Researcher: The target is trimethylamine corrinoid protein from Methanomethylovorans: MIIMQVETEATNLIAKAKKAIIEHDNSTAKQVSYEALDAGISPLEVIELGFIEGMKVLGDLFEHGDIDLQEIFEASLTMNIGIDVLRPHIMSSPENACAFEDLVLGI

The starting minibinder is: VTLEEFREEVKDFRKDYKEFLEEFLRKGPRATREDRRRMFRYVYVDAYLSLRLKIVEEEAAAQ

Modeller: All structures and outcomes here are computed rather than measured, with each effect drawn from comparing predicted interfaces.

Researcher: The first round swaps the binder's F to I at position 24 and R to F at position 41. F24 rests against target F62 and L69, and R41 hydrogen-bonds to the backbone of target I107. Does this weaken or strengthen binding?

Modeller: It weakens predicted binding greatly, so the start remains the parent, the design we build on. No reliable bound arrangement emerges. Losing either the ring or the hydrogen bond could be responsible.

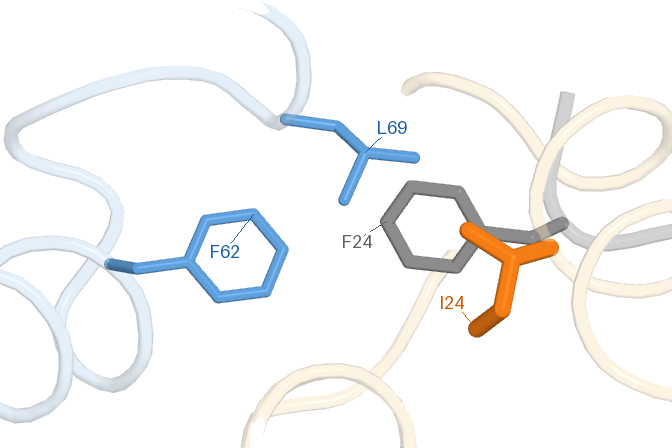
F to I at position 24 beside target F62 and L69, with the old side chain gray, the new one orange and target residues blue. Dashes in these pictures mark polar contacts in a single prediction; the text follows the consensus of the predictions, so the two can differ.

Researcher: Binder Y44 touches target M79, V104 and I107. Does Y to W at position 44 strengthen binding?

Modeller: No, predicted binding stays about the same, and the parent stays. W44 adds target I52 and M55 and a hydrogen bond to the V104 backbone, but that extra contact brings no evident benefit.

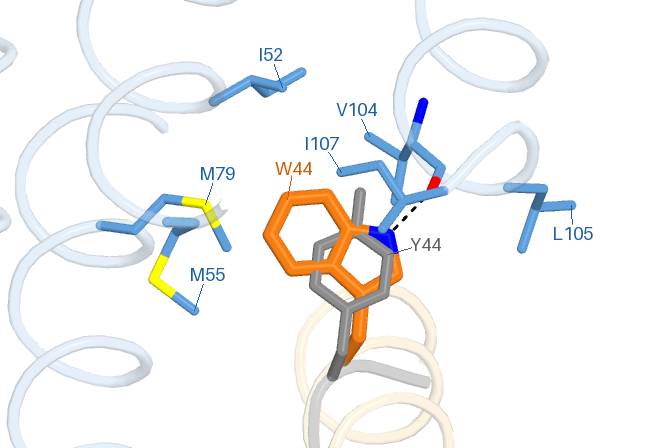
Y to W at position 44, among target I52, M55, M79, V104 and I107.

Researcher: Binder K54 forms a salt bridge with target D84. Would K to Q at position 54 hurt?

Modeller: No real effect is predicted, so K54 stays. Q54 hydrogen-bonds to target R87 and lies against it, perhaps offsetting the lost bridge.

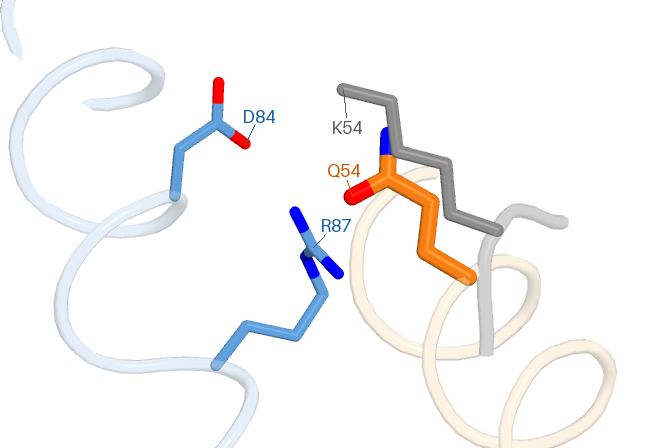
K to Q at position 54, near target D84 and R87.

Researcher: Next come R to T at position 36 and F to M at position 40. R36 hydrogen-bonds to the target backbone at F62 and I67 and touches F62 and E63. F40 meets target M55, G59, F62 and I72. Does binding improve on the parent's?

Modeller: No, predicted binding declines sharply, and neither swap is kept. The binder cannot be placed with confidence. The lost backbone bonds are a plausible cause, though this pair cannot separate the swaps.

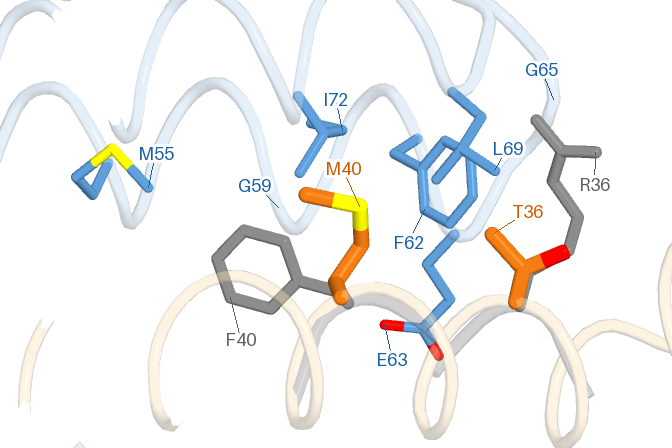
R to T at position 36 and F to M at position 40, laid onto the parent's pose near target M55, F62, E63 and I72.

Researcher: Which way does binding move with K to H at position 54, again replacing the lysine paired with target D84?

Modeller: Downward, in the prediction, so the parent stands. H54 touches target R87 without glutamine's hydrogen bond, so the lost bridge may go uncompensated.

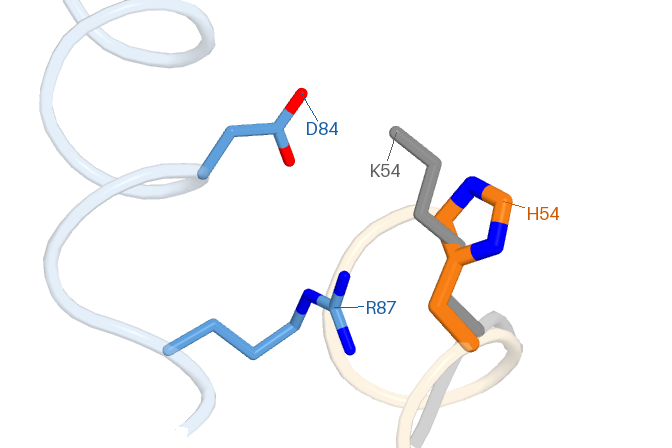
K to H at position 54, near target D84 and R87.

Researcher: Binder A47 only grazes target S76 and N80. Does A to V at position 47 weaken or strengthen binding?

Modeller: It strengthens predicted binding, and this becomes the parent. V47 sits against target S76 and M79, while binder Y44 trades target M79 for I52. Valine's two extra methyl groups probably fill space that alanine leaves empty.

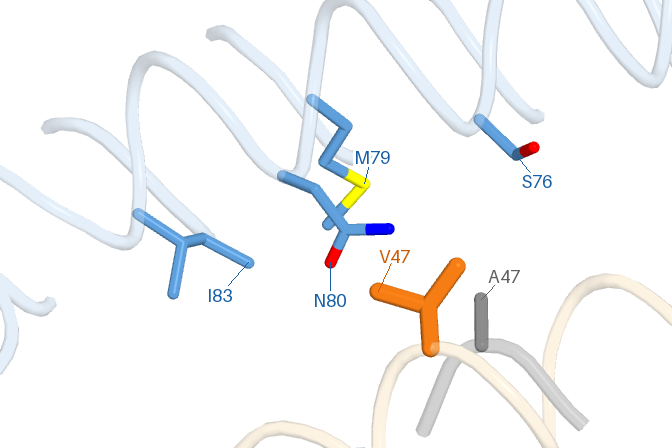
A to V at position 47, facing target S76, M79, N80 and I83.

Researcher: Binder Y44 now touches target I52 and I107. Does Y to V at position 44 strengthen binding?

Modeller: Yes, predicted binding strengthens, and V44 joins the parent. It touches only target I107, but binder F40 now reaches I107 too, V45 meets target V104, and R37 forms a salt bridge with target E63. Removing the bulky ring may let the binder's second helix settle better.

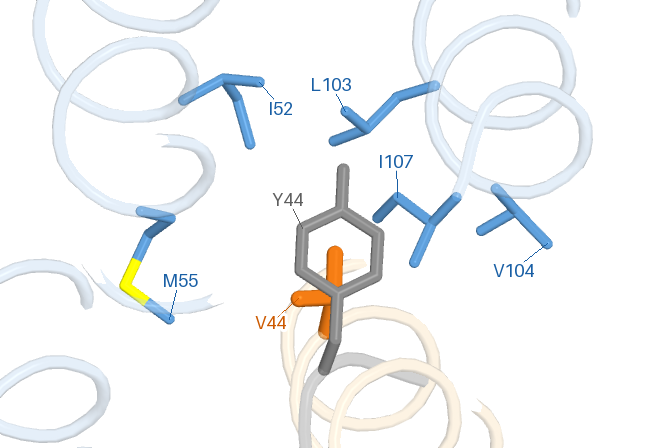
Y to V at position 44, near target I52, M55, V104 and I107.

Researcher: Binder R33 makes a salt bridge with target E63 and a hydrogen bond to H64. Would R to G at position 33 hurt?

Modeller: No, the prediction shows no real effect, and the parent is unchanged. Glycine scarcely reaches target E63. The lost polar contacts may be worth little because water competes for them.

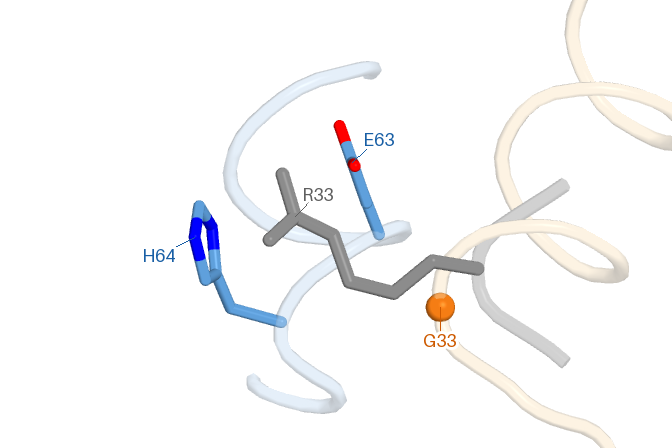
R to G at position 33, beside target E63 and H64.

Researcher: Binder V44 leans on target I107. Does V to I at position 44 improve on the parent?

Modeller: No, predicted binding is on a par, so V44 stays. I44 reaches target M55 and V104 as well. Either branched aliphatic side chain seems to suit this hydrophobic patch.

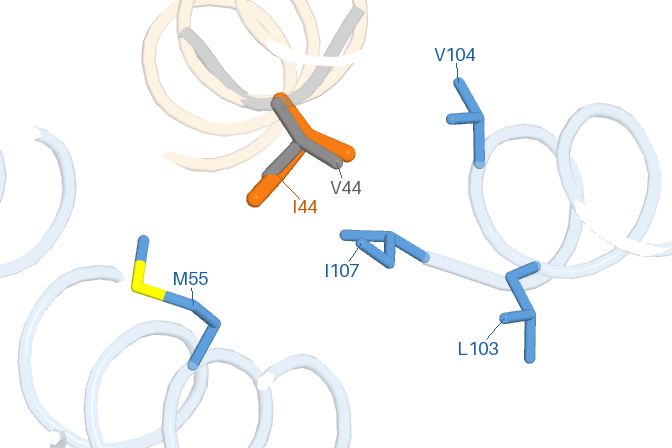
V to I at position 44, near target M55, L103, V104 and I107.

Researcher: Binder F40 contacts target M55, G59, F62, I72 and I107. Where does binding go with F to H at position 40?

Modeller: It stays flat in the prediction, and F40 is retained. Histidine keeps target G59 and I72 and hydrogen-bonds to the M55 backbone, which may make up for reduced hydrophobic contact.

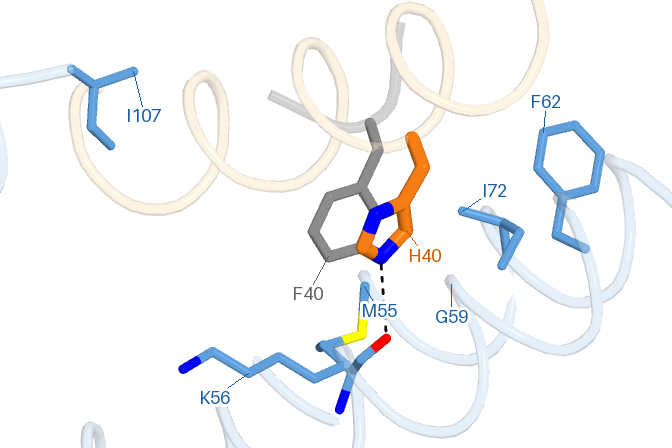
F to H at position 40, among target M55, G59, F62 and I72.

Researcher: Now take R to M at position 52 and E to Y at position 59. R52 has no consistent partner in this parent, and E59 just brushes target S92. Does the pair weaken or strengthen binding?

Modeller: Neither; predicted binding is steady, and the parent stays. M52 meets target F100, L103, V104 and I107, while Y59 finds no lasting contact. Binder F40 and V44 lose target I107, and V45 loses V104, so gains and losses may cancel.

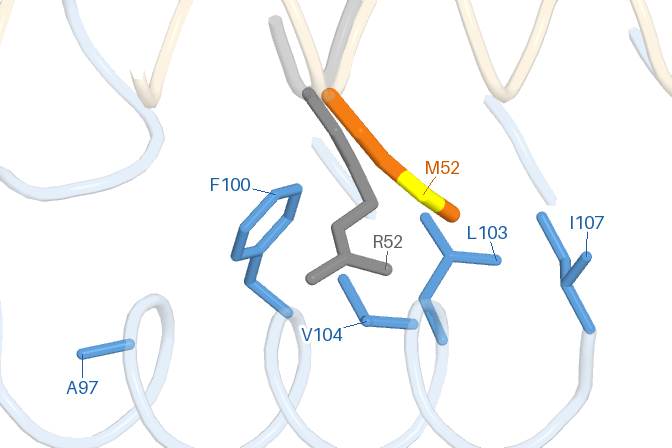
R to M at position 52, near target F100, L103, V104 and I107.

Researcher: Binder R33 engages target E63 and H64, and F40 covers the patch around target M55 and F62. Do R to Y at position 33 and F to V at position 40 strengthen binding?

Modeller: No, modelled binding is about the same, and neither is kept. Y33 hydrogen-bonds to target E63, and V40 retains target G59 and F62. Both positions appear tolerant.

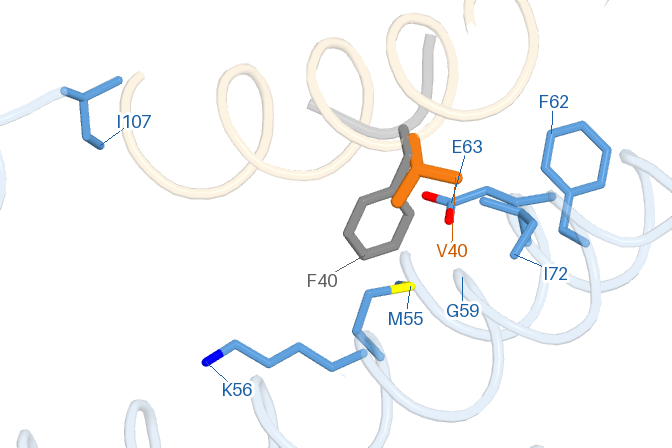
F to V at position 40, among target M55, G59, F62 and I72.

Researcher: Binder R36 bonds to the target backbone at F62 and I67, and R37 pairs with target E63. Would R to T at position 36 with R to M at position 37 hurt?

Modeller: Yes, it is predicted to hurt badly, and both are dropped. No dependable complex emerges. T36 is common to this and an earlier collapse, which casts suspicion on it.

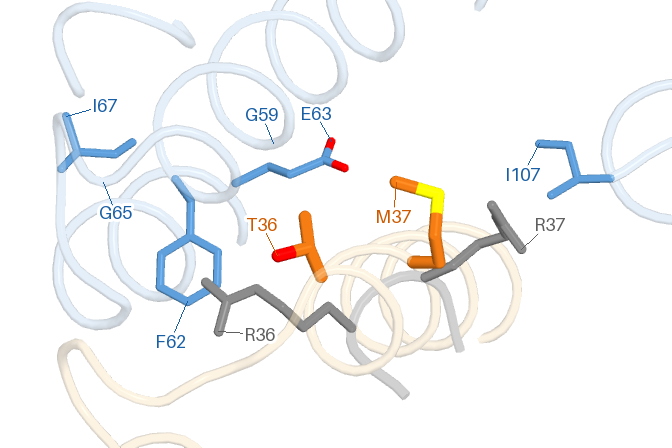
R to T at position 36 and R to M at position 37, near target F62, E63, G65 and I67.

Researcher: Does R to V at position 36 alone, replacing that backbone-bonding arginine, improve on the parent?

Modeller: No, predicted binding falls steeply, again with no trustworthy placement, so R36 stays. Replacing it is enough by itself. Its long side chain probably anchors the binder by donating hydrogen bonds to carbonyls where a target helix turns into a loop, beyond the reach of valine or threonine.

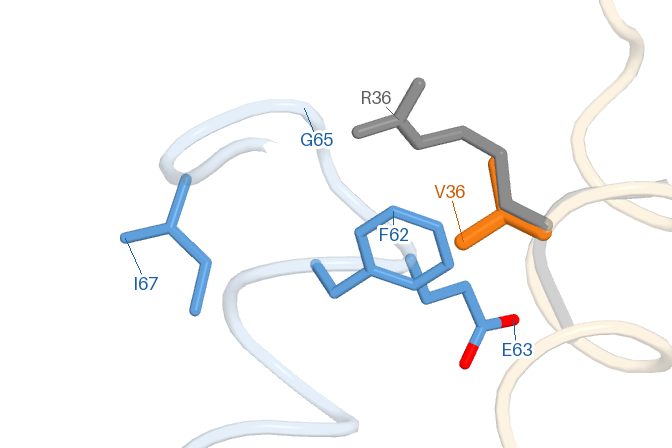
R to V at position 36, laid onto the parent's pose beside target F62, E63, G65 and I67.

Researcher: Binder M39 touches target F62 and L69, while K54 pairs with target D84 but lies near the like-charged R87. Which way does binding move with M to L at position 39 and K to Q at position 54?

Modeller: Nowhere, by prediction, so the parent holds. L39 keeps both contacts, and Q54 again hydrogen-bonds to target R87. Both look like even trades.

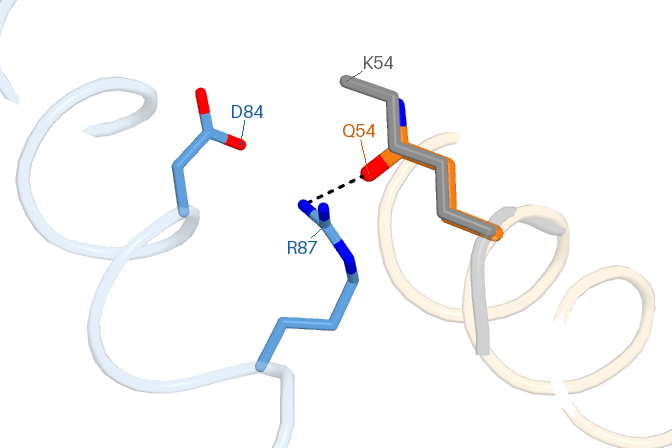
K to Q at position 54, beside target D84 and R87.

Researcher: Binder R37 bridges to target E63, and Y48 touches target F100. Do R to F at position 37 and Y to L at position 48 weaken or strengthen binding?

Modeller: They strengthen predicted binding, and both enter the parent. F37 rests on target E63 without the salt bridge, while L48 nestles among target I52, L103, V104 and I107. Leucine may fit that hydrophobic cluster better, but neither swap is tested alone.

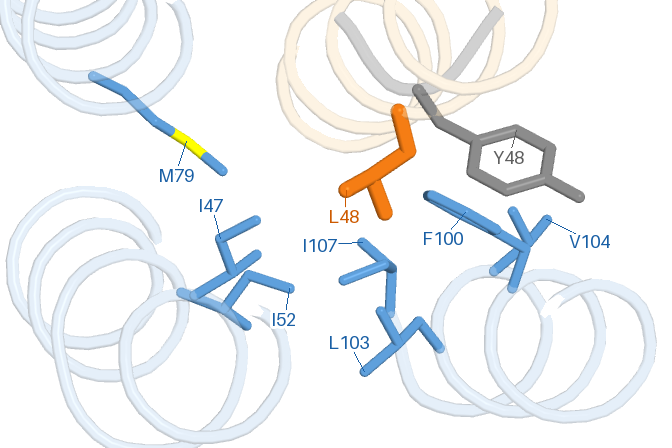
Y to L at position 48, among target I52, F100, L103, V104 and I107.

Researcher: F24, on the binder's first helix, still meets target F62 and L69. Does F to R at position 24 strengthen binding?

Modeller: No, predicted binding gets weaker, so F24 stays. R24 makes no stable target contact, probably because a charged group suits that nonpolar surface poorly.

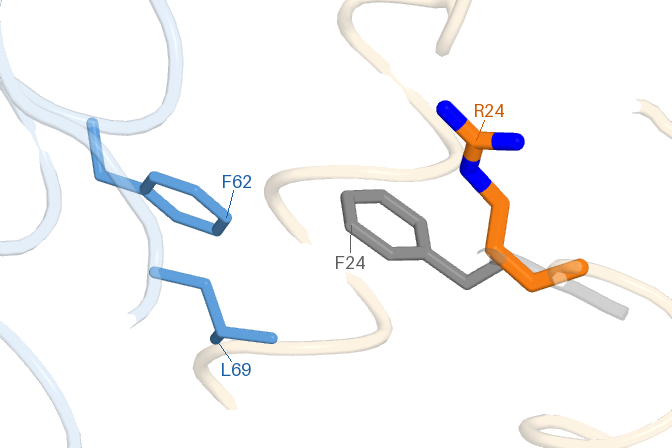
F to R at position 24, beside target F62 and L69.

Researcher: Binder F37 touches target E63, and R52 now touches target A97 and F100 and bridges to E101. Would F to R at position 37 with R to Q at position 52 hurt?

Modeller: No real effect is expected, and the parent stays. R37 regains its salt bridge, while Q52 keeps only target F100. This hints that L48 drives the earlier gain, although these two swaps could offset each other.

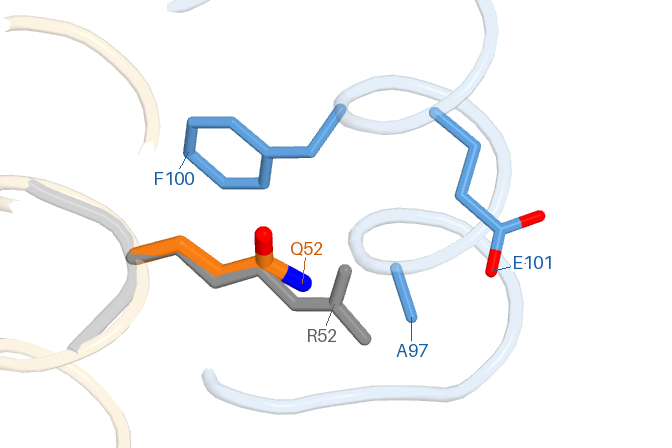
R to Q at position 52, near target A97, F100 and E101.

Researcher: Which design ranks best overall?

Modeller: The one carrying F37, V44, V47 and L48, with a confidently modelled interface and far better predicted binding than the start: VTLEEFREEVKDFRKDYKEFLEEFLRKGPRATREDRFRMFRYVVVDVLLSLRLKIVEEEAAAQ

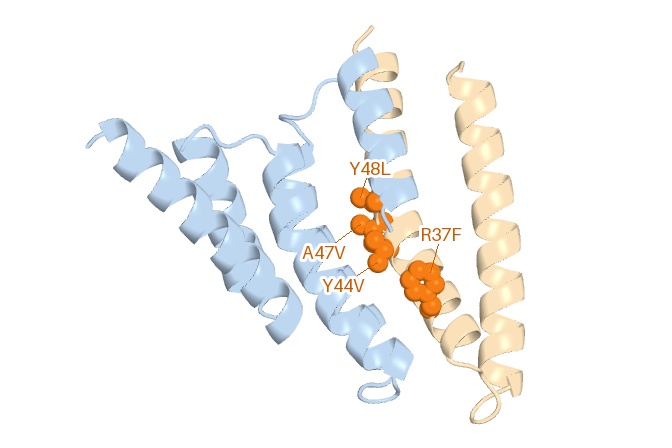
The whole final complex, with the target pale blue, the binder pale orange and side chains that differ from the start as orange spheres.

Researcher: What does this target want from a binder?

Modeller: The predictions favor arginine at binder position 36, bonded to the target backbone at F62 and I67, with binder F24 and a hydrophobic residue at 39 covering target F62 and L69. Along the second helix, they favor aliphatic side chains: valine or isoleucine at 44, valine at 47 against target M79 and, less certainly, leucine at 48 by target L103, V104 and I107. Binder V43, L51, I55 and E58 extend the interface but are untested.

Binder positions 33, 37, 40 and 52 appear more forgiving. Avoid short side chains at 36, arginine at 24, histidine at 54 and large rings at 44, and don't assume that added contacts mean stronger predicted binding.